The target was a bacterial BrnT family toxin.

Target sequence: MTGLRGKRWYFFVWDDDNEFHLSEHGVRFWEAEEVFFNPYVITPNKKKHGPNRYRIDGKTNGGRRLRLIFEDLGSSTARIITGWDL

Starting binder sequence: MDAEELIEILQLMLKRYIKKFKEFKKKVKKATDSKERKKYLKRIKRNAISIIHSIKRLIALLLN

Predicted complex (target, then binder):
Amino acid sequence: MTGLRGKRWYFFVWDDDNEFHLSEHGVRFWEAEEVFFNPYVITPNKKKHGPNRYRIDGKTNGGRRLRLIFEDLGSSTARIITGWDL
Amino acid sequence: MDAEELIEILQLMLKRYIKKFKEFKKKVKKATDSKERKKYLKRIKRNAISIIHSIKRLIALLLN
């Protein structure tokens, strides 16, 4: 399924698990969000982790380069699962 | 993105936010100690800040 063509994510859901996983790599929640509002490249997350998980490579507003794994929740909403510096 | 598209996005976001806020309020009420209450209040705050950031970012896209 080619499911991401033209999609944008503007809203994000935060819980204890995802914010914690980002913090383990020194990534603040707003930095991860910024990636979705700057140029990025998305690829499907390989392996059988579900059809809604994707990998996004991009930059924060400060120029920090990140790779994030996120879940598409529909309605322009994502759940960022984890991420780290490239 | 035009204004009509933004209104639709905001309507869907508000619906999701209201549902999430109600869930967190229930957890705050059920919390048995101060530490647990602060945890769920922090979660409410985090999601509220995220929504505010997203709205600011969407407005910036419209102005550019």

All structures and binding outcomes here were computed, and none was checked by experiment.

## Round 1: Ser54Asn

Ser54, on the binder's second helix, hydrogen-bonded to the backbone of target Tyr10 and lay against target Phe11. Changing it to asparagine was predicted to weaken binding sharply. The variant could not be placed reliably, perhaps because a longer side chain did not fit so near the target's backbone. The starting design remained the running best.

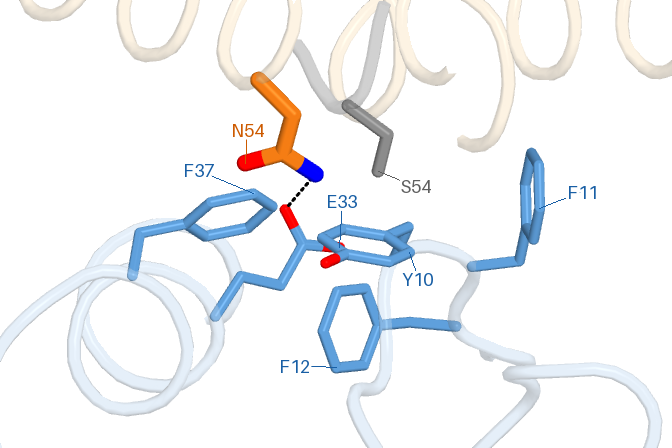
Ser54Asn near target Tyr10, Phe11 and Phe12, with the old side chain gray, the new one orange and target residues blue. The close-ups each come from a single predicted structure, whose polar contacts are dashed; the text counts only contacts that most of the models share.

## Round 2: Arg57Ala

Alanine replaced the binder's Arg57, a second-helix residue that formed a salt bridge with target Glu33, hydrogen-bonded to the backbone of Trp30 and rested on Phe37. Predicted binding became far weaker, and the change was dropped. No dependable pose emerged, plausibly because a methyl group supplied neither arginine's charge nor its reach.

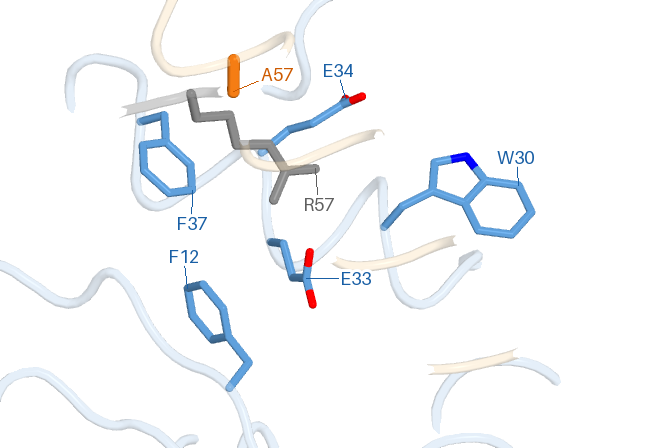
Arg57Ala beside target Trp30, Glu33 and Phe37.

## Round 3: Arg43His

Earlier on the same helix, binder Arg43, which formed a salt bridge with target Asp16, became histidine. Binding was predicted to stay about level, so arginine remained. Histidine touched target Asp15 and Asp16 and hydrogen-bonded to the latter, which may have offset the lost charge pair.

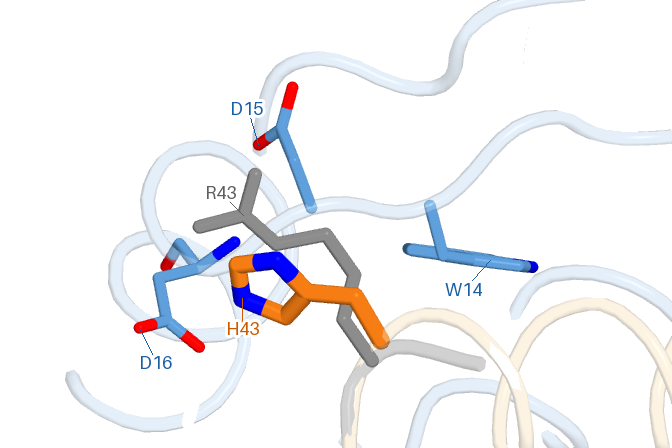
Arg43His with target Trp14, Asp15 and Asp16.

## Round 4: Arg57Phe

Binder Arg57, the partner of target Trp30, Glu33 and Phe37, was changed to phenylalanine. This was predicted to weaken binding greatly and was discarded. The variant had no trustworthy pose, suggesting that hydrophobic bulk could not stand in for arginine's polar interactions.

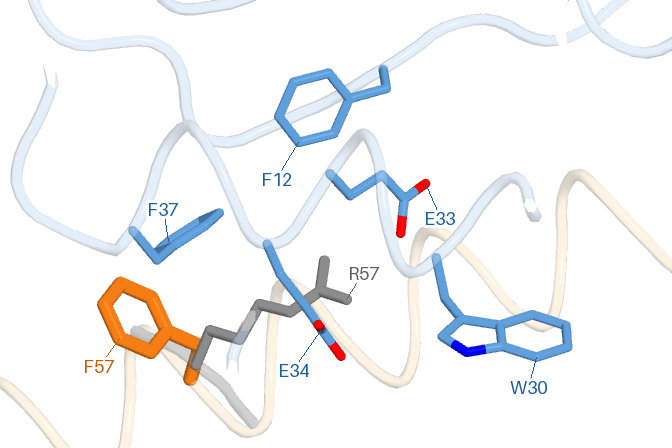
Arg57Phe laid onto the earlier design's pose, near target Trp30, Glu33 and Phe37.

## Round 5: Arg57Ser

A small, polar serine took the place of binder Arg57, which reached target Trp30, Glu33 and Phe37. Modelled binding weakened, and arginine stayed.

In a shifted pose, serine touched target Phe37 and hydrogen-bonded to target Asn61. Binder Lys42 gained a salt bridge to target Asp16, while binder Asn47 lost its hydrogen bond to the backbone of target Trp14. The new contacts apparently fell short of replacing those that arginine had supported.

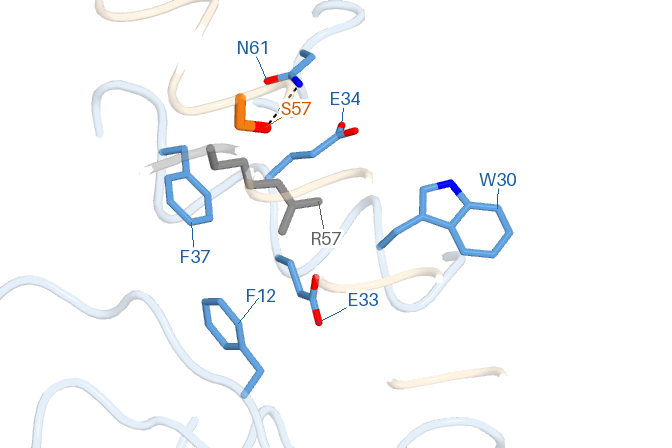
Arg57Ser among target Trp30, Glu33, Phe37 and Asn61.

## Round 6: Arg16Lys

On the binder's first helix, Arg16 leaned on target Thr77 and hydrogen-bonded to it. A change to lysine made little difference to predicted binding and was not adopted. Lysine touched target Ser75 and Thr77 and bonded to the backbone of Leu73, seemingly an even trade of polar contacts.

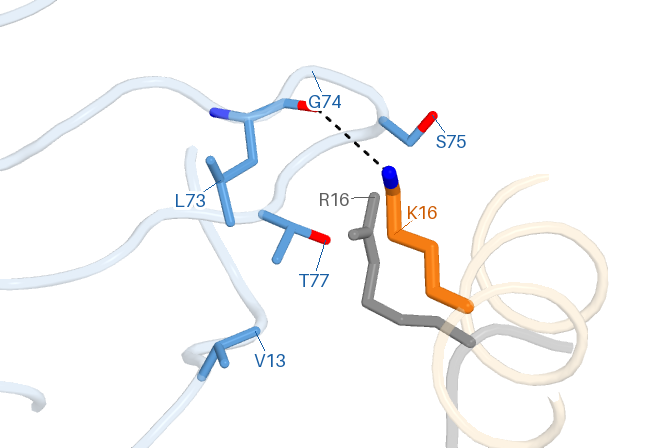
Arg16Lys near target Leu73, Ser75 and Thr77.

## Round 7: Arg16Val

Binder Arg16, with its hydrogen bond to target Thr77, was next changed to valine. The change was predicted to strengthen binding, and this variant became the running best.

Valine only grazed target Ser75 and Thr77, but binder Ser50 gained a hydrogen bond to the backbone of target Phe12. Removing a long, positive side chain, a feature lysine had preserved, may have let the binder settle more favorably.

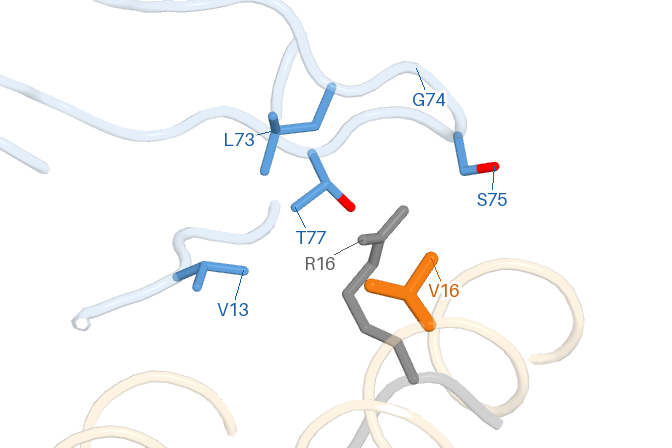
Arg16Val near target Val13, Ser75 and Thr77.

## Round 8: Arg46His

Histidine replaced Arg46 on the binder's second helix, where arginine lay against target Trp14 and Phe29 and formed a salt bridge with Glu19. The prediction was for weaker binding, so the Val16 design stood.

Histidine hydrogen-bonded to target Glu19 and still met Phe29, but lost the salt bridge and the Trp14 contact. Binder Ser50, His53 and Leu61 also lost contacts. Arginine's length and charge probably suited this partly aromatic, partly acidic patch better.

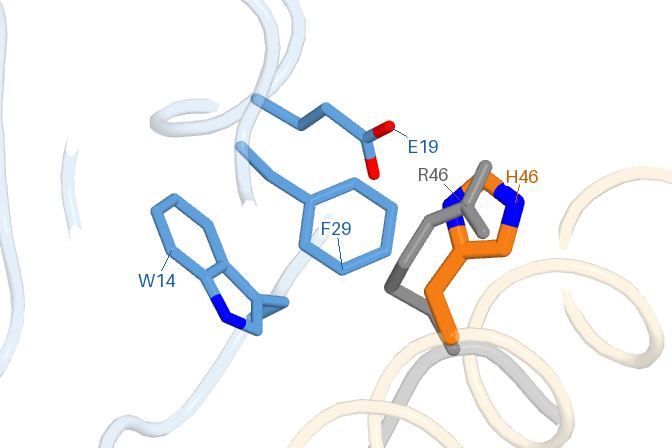
Arg46His with target Trp14, Glu19 and Phe29.

## Round 9: Leu10Ile

Binder Leu10, on the first helix, just brushed target Phe11 before being changed to isoleucine. Binding was predicted to weaken, and leucine was retained. Isoleucine made no consistent target contact. So small a contact difference explained little, although branching nearer the backbone may have disturbed the helix.

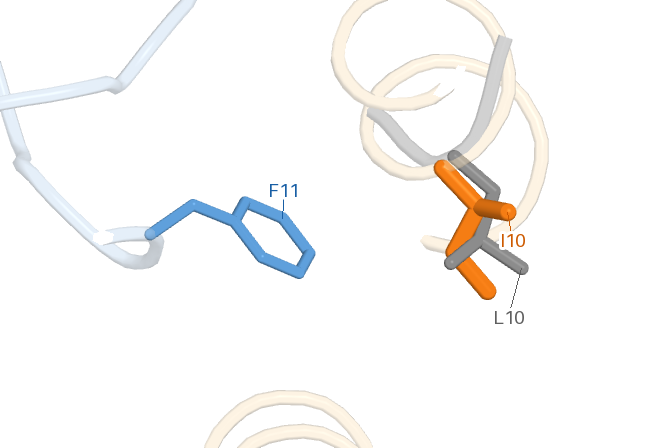
Leu10Ile beside target Phe11.

## Round 10: Leu12His

The binder's Leu12, which reached from the first helix to Ser75 in a target loop, became histidine. Predicted binding was essentially unchanged, as was the running best. Histidine met target Gly74 and Ser75, while binder Ile9 gained contact with target Ser76 and binder Leu61 with target Tyr10. These additions seemed to carry little weight.

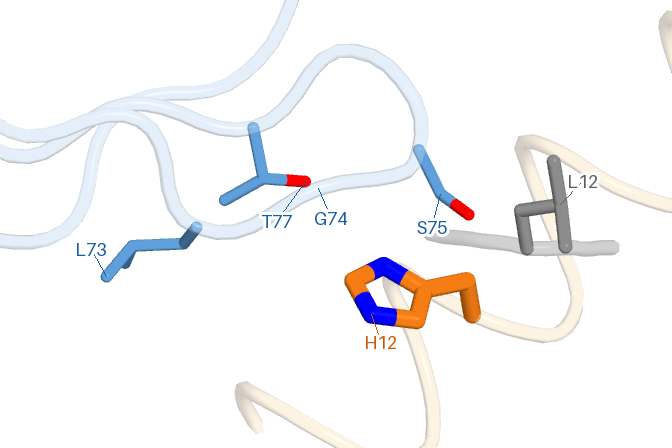
Leu12His near target Gly74 and Ser75.

## Round 11: Met13Val

Valine was substituted for binder Met13, a first-helix residue resting on target Phe11. Modelled binding held steady, and the change was not carried forward. Valine touched target Phe11 and Ser75, and binder Met1 reached target Tyr10. Methionine's length appeared dispensable.

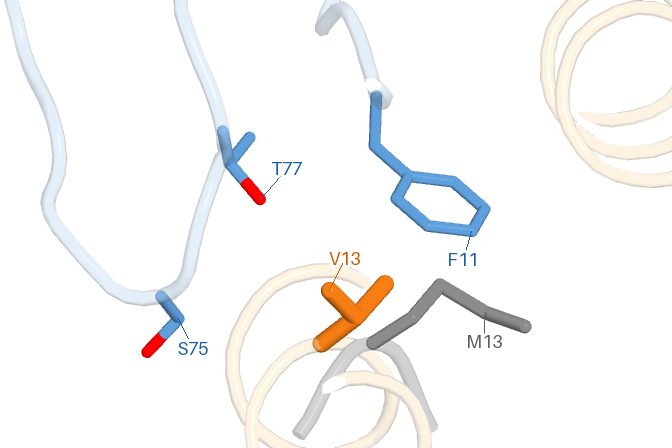
Met13Val with target Phe11, Ser75 and Thr77.

## Round 12: His53Asp

His53, on the binder's second helix, sat against target Phe29 and was changed to aspartate. A large predicted weakening of binding ruled the change out.

Aspartate held no lasting target contact. Binder Ser50 lost its hydrogen bonds to target Phe12 and Trp14, and binder Leu61 left target Phe37. Besides removing a ring from the interface, the change put a negative charge near target Glu33, which probably repelled it.

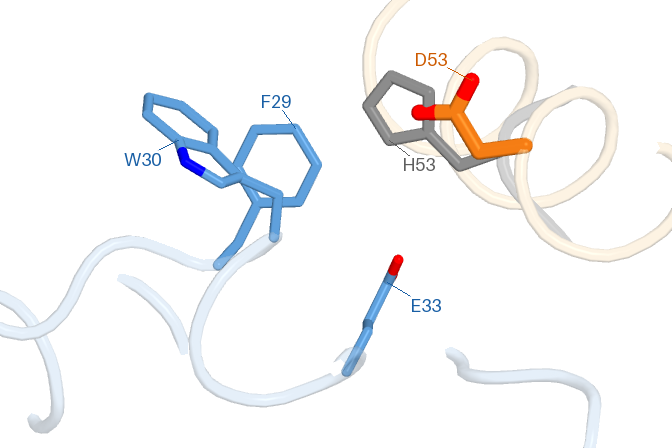
His53Asp near target Phe29, Trp30 and Glu33.

## Round 13: Leu61Phe

Near the end of the second helix, binder Leu61, in contact with target Phe37, became phenylalanine. This was predicted to leave binding much as it was, and leucine stayed. The ring reached target Tyr10 as well as Phe37, so this edge seemed to accept extra bulk without rewarding it.

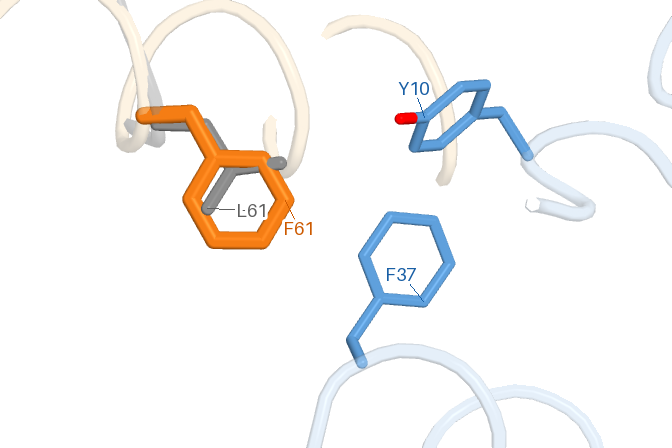
Leu61Phe beside target Tyr10 and Phe37.

## Round 14: Ser54Val

Valine replaced binder Ser54, which touched target Phe11 and hydrogen-bonded to the backbone of target Tyr10. Binding was predicted to weaken severely, so serine was kept. The binder adopted a different pose, in which valine had no stable target contact. Together with the asparagine result, this suggested that the site needed both small size and a hydrogen-bonding group.

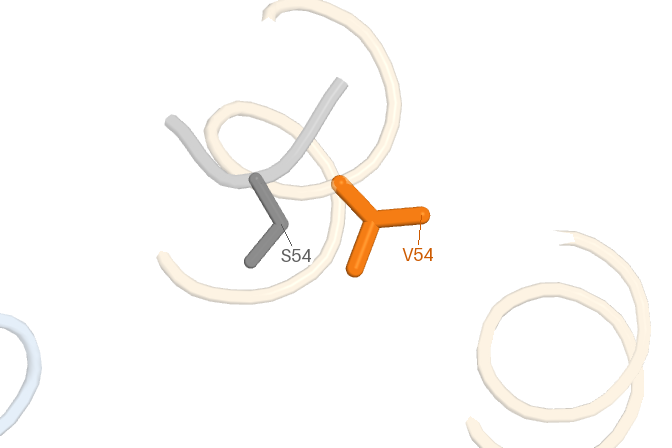
Ser54Val, with the earlier binder laid onto the variant's pose.

## Round 15: Leu12Glu

Binder Leu12, lying against target Ser75, was changed to glutamate. Predicted binding strengthened, and Glu12 joined Val16 in the running best.

Glutamate touched the same serine, so the contacts did not explain the gain. A charged, well-hydrated side chain may have suited this polar loop better than leucine or histidine did.

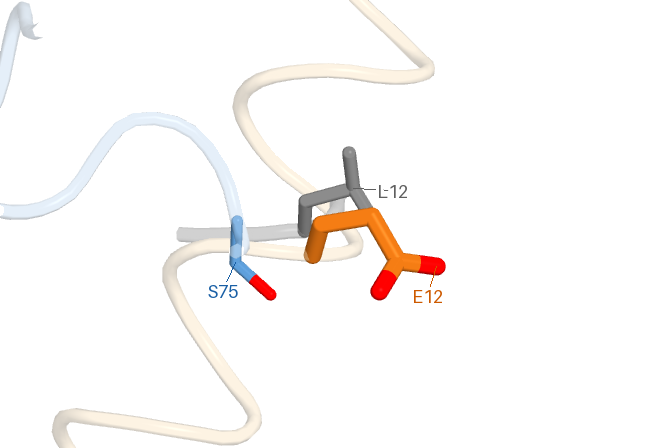
Leu12Glu beside target Ser75.

## Round 16: Ile51Glu

Glutamate was introduced at binder Ile51, a second-helix residue that only skimmed target Phe11. The change was predicted to weaken binding greatly and was rejected.

Glutamate made only glancing contact with target Phe11 and Phe12. Meanwhile, binder Tyr17 lost its packing against target Phe11 and Val13 and its hydrogen bond to the Phe12 backbone. A charge in a largely hydrophobic space had probably displaced this tyrosine on the neighboring helix.

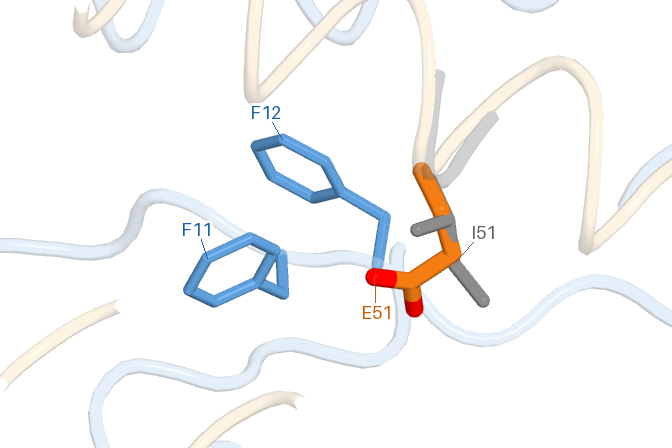
Ile51Glu near target Phe11 and Phe12.

## Round 17: Met13Ala

Binder Met13, still resting on target Phe11, became alanine. Stronger binding was predicted, and Ala13 entered the running best alongside Glu12 and Val16.

Alanine kept the contact with target Phe11, and binder Tyr17 gained packing against target Phe12. Being smaller and more favorable to a helix than methionine or valine, alanine may have allowed a closer fit.

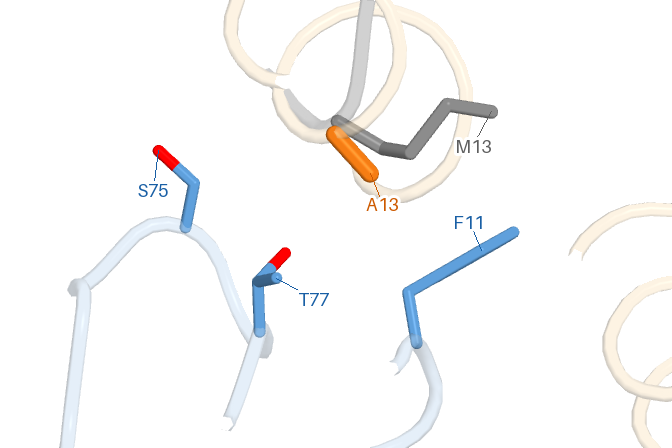
Met13Ala with target Phe11, Ser75 and Thr77.

## Round 18: Leu58Phe

On the second helix, binder Leu58 nestled against target Tyr10 and Phe11. Changing it to phenylalanine was predicted to weaken binding, so leucine remained. The ring kept only the Tyr10 contact, while binder Met1 lost target Tyr10 and binder Ile9 lost both aromatic partners. The larger side chain may have crowded the first helix away.

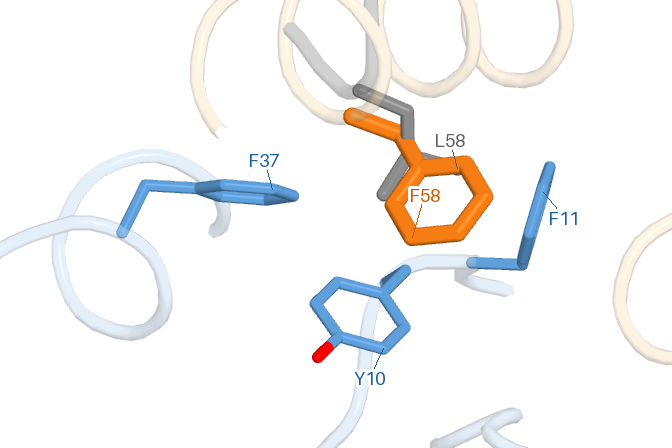
Leu58Phe among target Tyr10, Phe11 and Phe37.

## Round 19: Lys42Arg

Lys42, on the binder's second helix, had no persistent target contact and was changed to arginine. Predicted binding scarcely moved, and the change was left out. Arginine formed a salt bridge with target Asp16, but such a pair may add little when exposed to water.

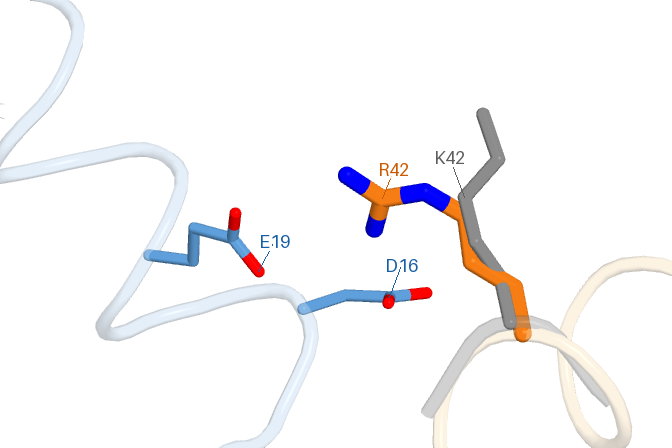
Lys42Arg near target Asp16 and Glu19.

## The final design

The overall best design carried Leu12Glu, Met13Ala and Arg16Val, all on the first helix. Its interface was modelled with confidence, and it was predicted to bind far more strongly than the starting design.

Final binder sequence: MDAEELIEILQEALKVYIKKFKEFKKKVKKATDSKERKKYLKRIKRNAISIIHSIKRLIALLLN

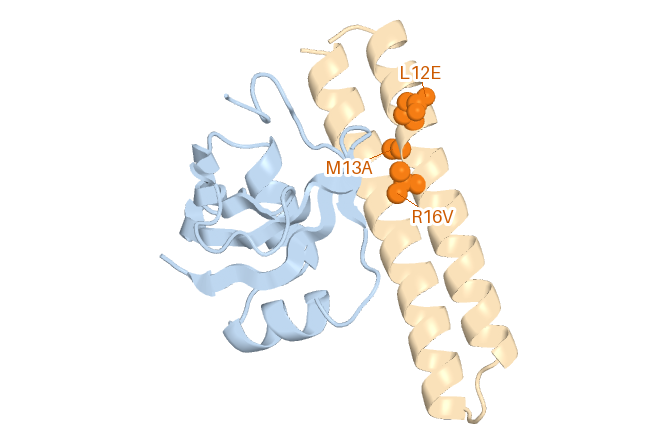
The final complex, with the target pale blue, the binder pale orange and the side chains that differ from the start as orange spheres.

## What this target wants from a binder

The predictions favored a second helix that combined polar contacts with packing against the target's aromatic rings. Binder Arg46 and Arg57 did both, pairing with target Glu19 and Glu33 while lying against Phe29 and Phe37, respectively. Binder Asn47, Ser50 and Ser54 hydrogen-bonded to the target's backbone, with serine strongly preferred at position 54. Binder His53 covered target Phe29.

Around target Tyr10 and Phe11, the favored surface was hydrophobic, built from binder Ile9, Leu10, Ile55 and Leu58, with Ile51 apparently supporting Tyr17. On the first helix, the predictions preferred compact side chains at 13 and 16 and glutamate at 12. Binder positions 42, 43 and 61 tolerated the changes tried without benefit.

The predictions argued against replacing the binder's Arg46 or Arg57, enlarging Ser54, placing acidic residues at 51 or 53, and using isoleucine at 10 or phenylalanine at 58.